# Designing a minibinder against MopA

The surface this binder covers on MopA, a molybdenum-pterin-binding protein from Candidatus Brocadiales, spans helices, loops and a little strand, mixing nonpolar side chains with charged ones. The binder has 74 residues and three helices. All structures and binding effects here are computed, not measured.

Target, possibly one domain of the protein: MFVTHFCFYNRYSFYLTPLCQYRYNASGLMKVKFKIWMEQDGSVAFAEGRRMLLEAVDRLGSLNAAAKELGMSYRAAWGKIKATEKTLGMKLLDVTTGGKGGGGAKLTREARELVSFYNSYMQKISLIAEKEFKLMFKQK

Starting binder: MPLAEARRLYRRLYDIETGKGDNRPVAVIRRANALLRAVRRARRRARRRARRGEPDEEADNILAGIHEYLENVL

Backbone model:
């Protein structure tokens, strides 16, 4: 039963933060939720978690600090970055000299573009999904 | 007990996904990462039970589903 309920999630599901949520006041509107991740050659290439990790690195200047903020070990965060780099065929971090423990990391240009693309794409898709849901649900 | 553990882990995922608790994006991701670690530990225990000839198929299926989902979105 729980597995069936869990498997009911559309693989295109995306969780929207409060910015995309509508207030439930007079109309009692239902909300649509979905998750989207990107795959390349059968491997996960990018997703919300990886986007958040890269944004944290950009903000904090350190992979170790970013990992701590997101509740990950340094090794787990590094492994996720390296796996993503392998899947996409691009470098995501510029590590400064002496880069032990993740001290001193910057996003590459490619990584900044990827994060920007993901954010823009998800924002657009969220608006479309909400509009279509409201139109189709009301017609029924 | 394995099924009860699997169901408790699923409840944690359900709470994350339905917006219960602290919904700041960082807090949500921290809970999701913690849940992934817990699910991985439970799956190691499940594999040990299976090697002893004591698998719990329903629990194993629940754990696998949670694991696959978290791996895709994190």
């Amino acid at each position: 039963m729980f597995v069936t309920h869990f498997c009911f999630y559309n693989r295109y599901s995306f969780y929207l933060t409060p910015l995309c949520q509508y207030r439930y006041n007079a109309s009692g509107l239902m909300k649509v939720k979905f998750k989207i991740w990107m795959e390349q050659d059968g491997s996960v290439a990018f997703a919300e978690g990886r986007r958040m990790l890269l944004e944290a690195v950009d903000r904090l200047g350190s992979l170790n600090a970013a990992a701590k903020e997101l509740g990950m070990s340094y090794r787990a965060a590094w492994g996720k970055i390296k796996a993503t780099e392998k899947t996409l065929g691009m470098k995501l971090l510029d590590v400064t000299t002496g880069g032990k423990g993740g001290g001193g990391a910057k996003l590459t240009r490619e990584a900044r573009e990827l994060v920007s693309f993901y954010n823009s794409y998800m924002q657009k898709i969220s608006l479309i999904a909400e509009k279509e849901f409201k139109l189709m649900f009301k017609q029924k | 007990m394995p099924l009860a553990e699997a169901r408790r882990l699923y409840r944690r995922l359900y709470d994350i996904e339905t917006g219960k608790g602290d919904n700041r994006p960082v807090a949500v991701i921290r809970r999701a990462n913690a849940l992934l670690r817990a699910v991985r530990r439970a799956r190691r225990r499940a594999r040990r039970r299976a090697r002893r000839g004591e698998p719990d198929e329903e629990a194993d299926n629940i754990l696998a589903g949670i694991h696959e989902y978290l791996e895709n979105v994190l």

Every substitution is in the binder. Each variant is built on and compared with the running best, initially the starting binder.

## Helices 2 and 3 and the C-terminus

What does changing valine 73 to glutamate and leucine 74 to aspartate do to affinity?

Prediction: It lowers it greatly. Val73 originally rests against target Lys35 and Trp37, and the two residues make backbone hydrogen bonds to target Gly49 and Arg50. The variant has no reliable pose, perhaps because this site tolerates two added acids poorly.

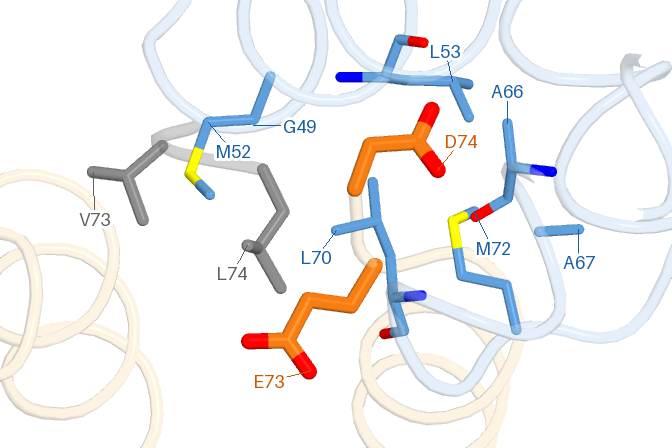
Valine 73 to glutamate and leucine 74 to aspartate, overlaid on the earlier pose near target Gly49 and Met52, with old side chains gray, new ones orange and target residues blue. Only one of the repeated predictions is pictured each time, with dashes for its possible hydrogen bonds; the text follows the consensus of the predictions, so the two can differ.

Does asparagine 61 to phenylalanine improve recognition of the target?

Prediction: No, recognition is about the same. The pose moves, but neither side chain at this helix 3 position keeps a lasting target contact.

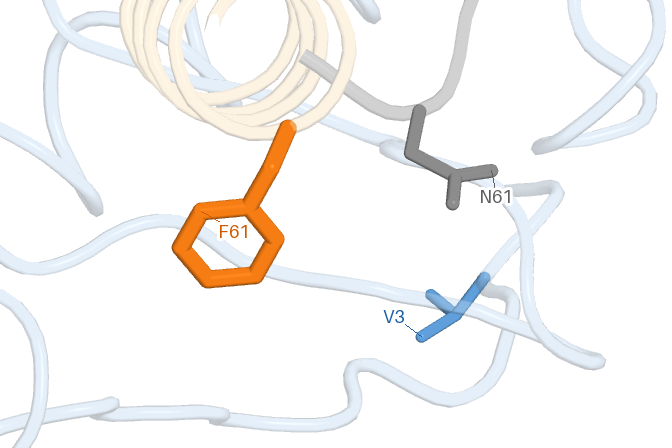
Asparagine 61 to phenylalanine, with target Val3.

What verdict would you give isoleucine 29 to methionine with valine 73 to isoleucine?

Prediction: Favorable; binding goes up. In helix 2, Met29 keeps the packing against target Met52 and Leu70 and also reaches Gly49. Ile73 retains valine's partners with an extra carbon. Either could improve the nonpolar fit, and both enter the running best.

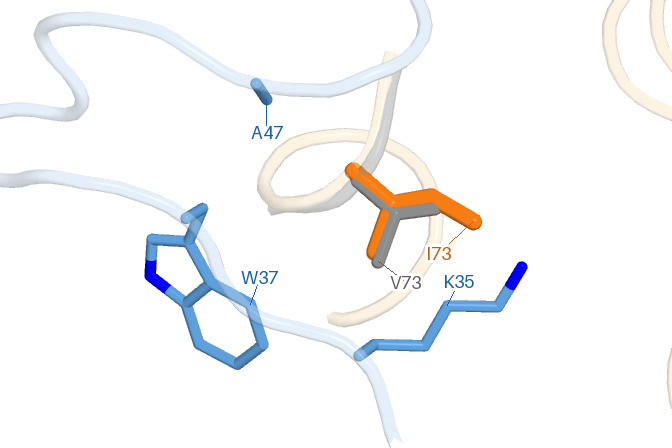
Valine 73 to isoleucine, with target Lys35, Trp37 and Ala47.

What would you expect from glutamate 71 to leucine with isoleucine 73 to glutamine?

Prediction: Much weaker binding. Position 71 only grazes the target before and after. Gln73 keeps isoleucine's contacts, but its polar amide may suit target Trp37 less well. The two effects cannot be separated.

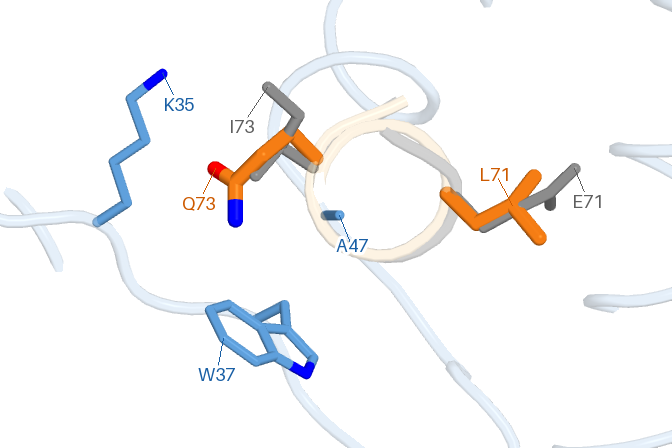
Isoleucine 73 to glutamine and glutamate 71 to leucine, with target Lys35, Trp37 and Ala47.

Is leucine 74 to alanine an upgrade?

Prediction: No, a large downgrade. The terminal residue still hydrogen bonds through its backbone to target Arg50, so the contacts explain little. Side-chain bulk may help seat this end of the binder.

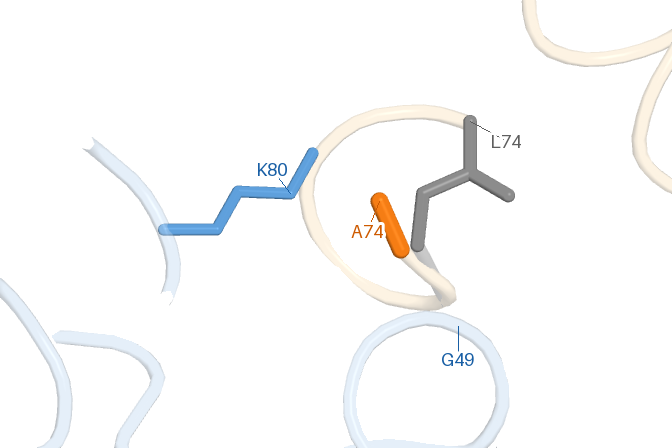
Leucine 74 to alanine, with target Gly49 and Lys80.

## The first loop and helix 2

How does glycine 19 to alanine affect affinity?

Prediction: It drops sharply. Neither residue steadily touches the target, yet the pose changes. Glycine permits backbone angles that alanine disfavors, and this loop may need them.

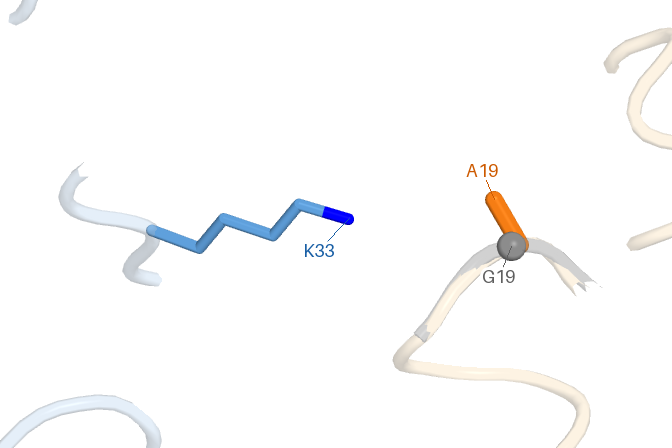
Glycine 19 to alanine, with target Lys33.

Does arginine 37 to leucine improve recognition?

Prediction: No, recognition is essentially unaffected. Arg37 hydrogen bonds to the backbone of target Gly71, whereas leucine makes no stable contact. That bond apparently contributes little.

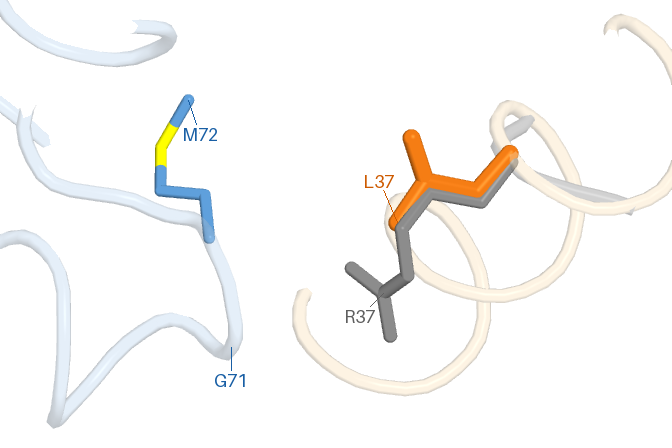
Arginine 37 to leucine, with target Gly71 and Met72.

What is the verdict on arginine 30 to valine?

Prediction: Neutral; binding is roughly flat. Valine gives up hydrogen bonds to the backbone of target Lys68 and Glu69 but still lies against Leu70 and Gly71, which seems sufficient. The running best keeps both Arg30 and Arg37.

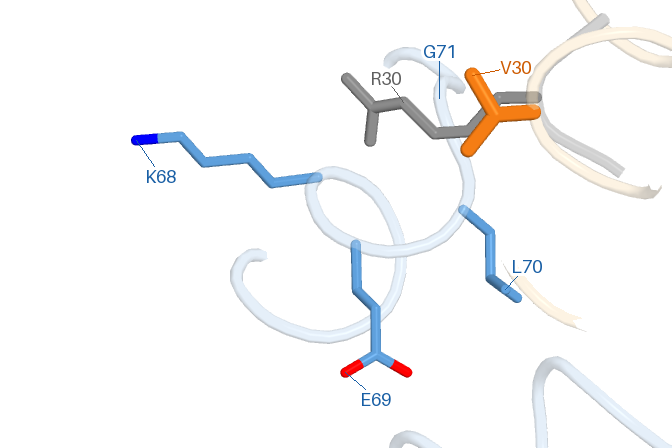
Arginine 30 to valine, with target Lys68, Glu69, Leu70 and Gly71.

## Around target Lys35 and Trp37

What might isoleucine 73 to aspartate do to binding strength?

Prediction: Weaken it severely. Aspartate gains a salt bridge with target Lys35 and keeps the backbone bond to Gly49, but loses Trp37. A charge pair seems a poor trade for nonpolar packing on that ring.

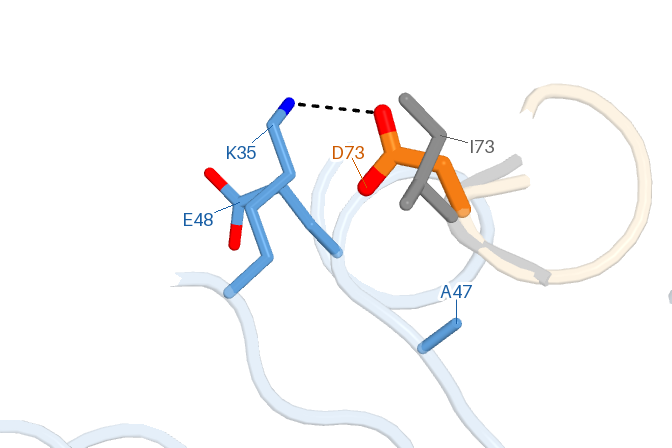
Isoleucine 73 to aspartate, with target Lys35, Ala47 and Glu48.

Is glutamate 17 to alanine with isoleucine 73 to leucine an upgrade?

Prediction: No, a downgrade. In helix 1, Ala17 loses a salt bridge to target Lys35 and a backbone hydrogen bond to Lys33. Leu73 touches target Glu48 instead of Trp37, and binder Met29 leaves target Gly49. Either substitution could be responsible.

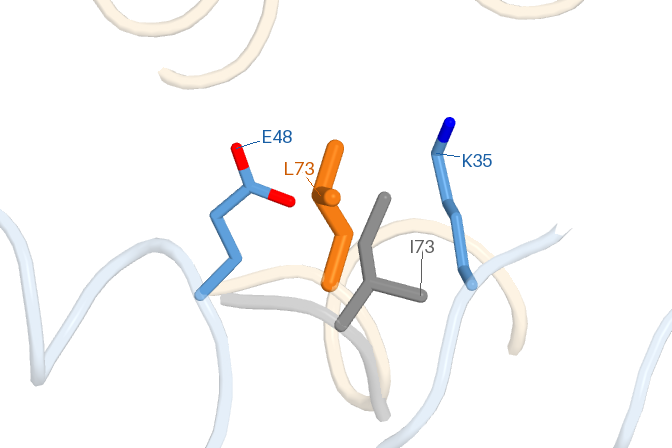
Isoleucine 73 to leucine, with target Lys35 and Glu48.

What happens to affinity with asparagine 33 to valine and asparagine 72 to tryptophan?

Prediction: It falls steeply, and no dependable pose emerges. Asn33 hydrogen bonds to the backbone of target Leu70 and touches Met72, while Asn72 lies against target Trp37. Valine's side chain cannot make that bond and tryptophan may be too bulky, but neither is tested alone.

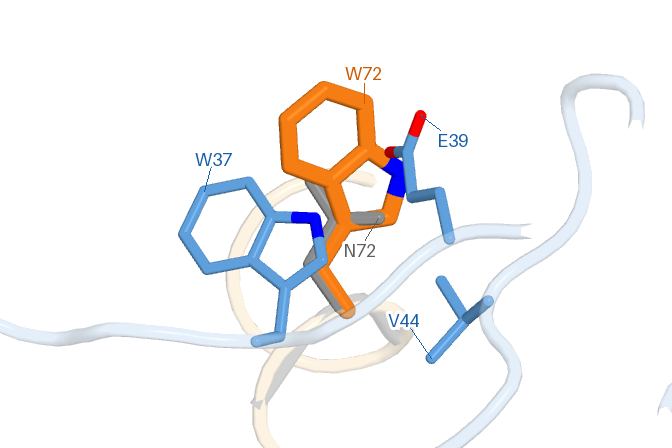
Asparagine 72 to tryptophan, overlaid on the earlier pose, with target Trp37, Glu39 and Val44.

Does leucine 74 to tyrosine improve recognition?

Prediction: Yes, recognition improves. Tyr74 trades the backbone bond with target Arg50 for a hydrogen bond to Lys35. As the binder resettles, Asn72 leaves target Trp37 and bonds to Arg50, while Glu71 bonds to target Lys80. This wider network plausibly explains the gain, and Tyr74 joins the running best.

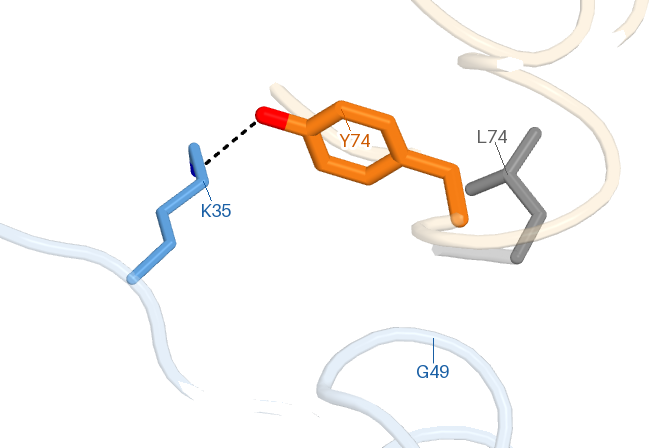
Leucine 74 to tyrosine, with target Lys35 and Gly49.

What verdict does glutamate 17 to alanine earn by itself?

Prediction: Strongly unfavorable; binding goes down. The salt bridge to target Lys35 disappears. Binder Tyr69 also loses that lysine, and Asn72 loses target Arg50, suggesting that Glu17 helps position helix 3 too.

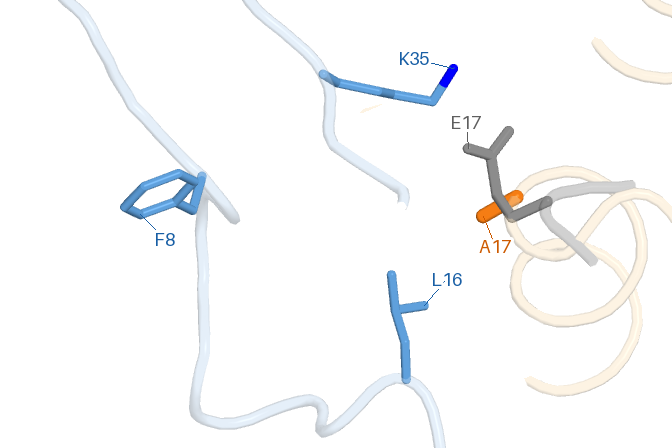
Glutamate 17 to alanine, with target Phe8, Leu16 and Lys35.

## Helix contacts and the terminal residues

What would you expect from asparagine 33 to glutamine with glutamate 71 to aspartate?

Prediction: Stronger binding. The longer Gln33 exchanges a hydrogen bond to the backbone of target Leu70 for packing against Gly71 and Met72. The shorter Asp71 keeps its backbone bond to target Lys80 and adds a salt bridge. Either may help, and both are carried forward.

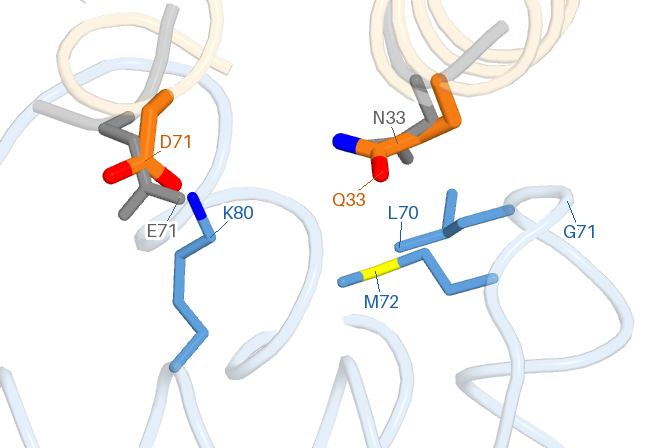
Asparagine 33 to glutamine and glutamate 71 to aspartate, with target Leu70, Gly71, Met72 and Lys80.

Is leucine 13 to phenylalanine with isoleucine 73 to valine an upgrade?

Prediction: No, a downgrade. Phe13 loses the helix 1 contact with target Leu16. The smaller Val73 keeps target Trp37 but no longer reaches Tyr12 or Lys35. Binder Tyr69 and Asn72 also lose contacts. Poorer packing at either site could be the cause.

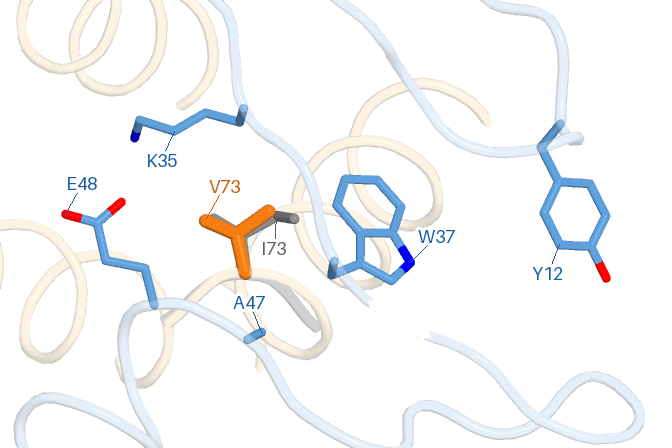
Isoleucine 73 to valine, with target Tyr12, Lys35 and Trp37.

What does reverting tyrosine 74 to leucine do to affinity?

Prediction: It lowers it substantially. The backbone bond to target Arg50 returns, but the bond to Lys35 goes. Binder Asp71 loses target Lys80, and binder Pro25 loses target Met52. Tyrosine appears to support the whole pose.

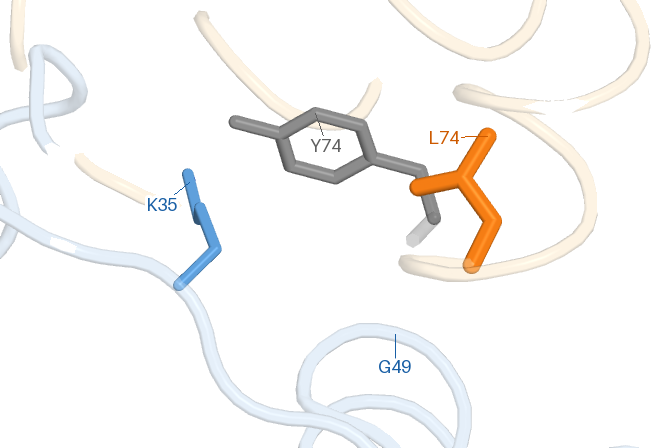
Tyrosine 74 to leucine, with target Lys35 and Gly49.

Does proline 25 to asparagine with isoleucine 73 to arginine improve recognition?

Prediction: No, it worsens greatly. In helix 2, Asn25 only brushes target Met52, where proline packs. Arg73 keeps target Trp37 but loses Tyr12 and Lys35, possibly repelled by the lysine. Either polar replacement may be costly.

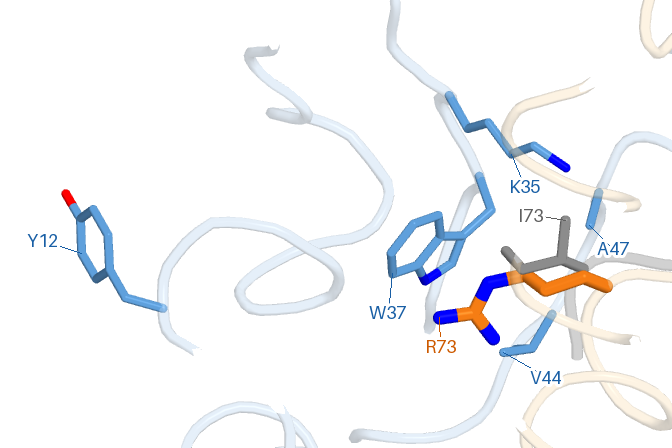
Isoleucine 73 to arginine, with target Tyr12, Lys35 and Trp37.

What is the verdict on aspartate 71 to glutamate with tyrosine 74 to leucine?

Prediction: Unfavorable; binding goes down. Leu74 again swaps the bond to target Lys35 for one to Arg50. Glu71 loses the backbone bond to target Lys80 but keeps the salt bridge, which may explain why the decline is milder than with Leu74 alone.

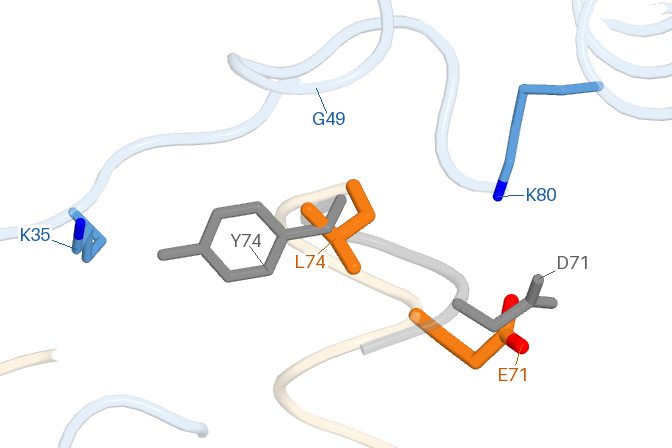
Tyrosine 74 to leucine and aspartate 71 to glutamate, with target Lys35, Gly49 and Lys80.

## What the MopA surface asks for

The best design overall carries Met29, Gln33, Asp71, Ile73 and Tyr74. It is predicted to bind far better than the starting binder, with a confidently modelled interface.

Final binder: MPLAEARRLYRRLYDIETGKGDNRPVAVMRRAQALLRAVRRARRRARRRARRGEPDEEADNILAGIHEYLDNIY

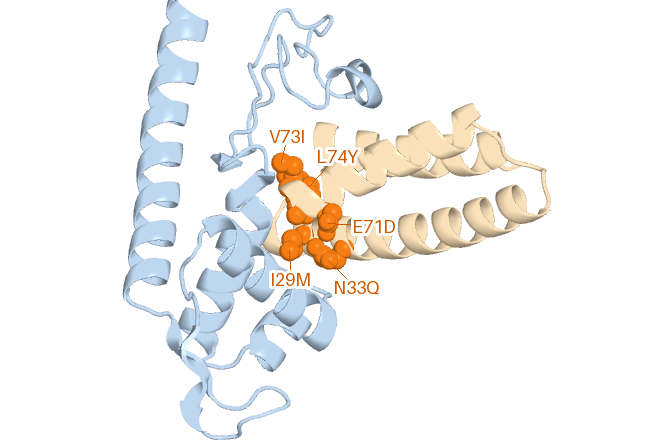
The final complex, with the target pale blue, the binder pale orange and side chains that differ from the start as orange spheres.

The predictions favor a binder that surrounds target Lys35: an acid at 17 for the salt bridge, tyrosine at 74 for a hydrogen bond, and isoleucine at 73 packed against that lysine, Tyr12 and Trp37. An acid at 71 pairs with target Lys80, though whether aspartate or glutamate fits better may depend on residue 74.

Along helix 2, the favored design lays Pro25 and Met29 against target Met52, and Gln33 against target Gly71 and Met72. On helix 1, Leu13 meets target Leu16. These preferences are less certain because each is tested alongside another substitution. Positions 30, 37 and 61 tolerate the nonpolar replacements tried, without predicted gain.

The predictions argue against polar or charged side chains at 73, shrinking residue 74, removing the acid at 17, and replacing Gly19, which seems to matter without steadily touching the target.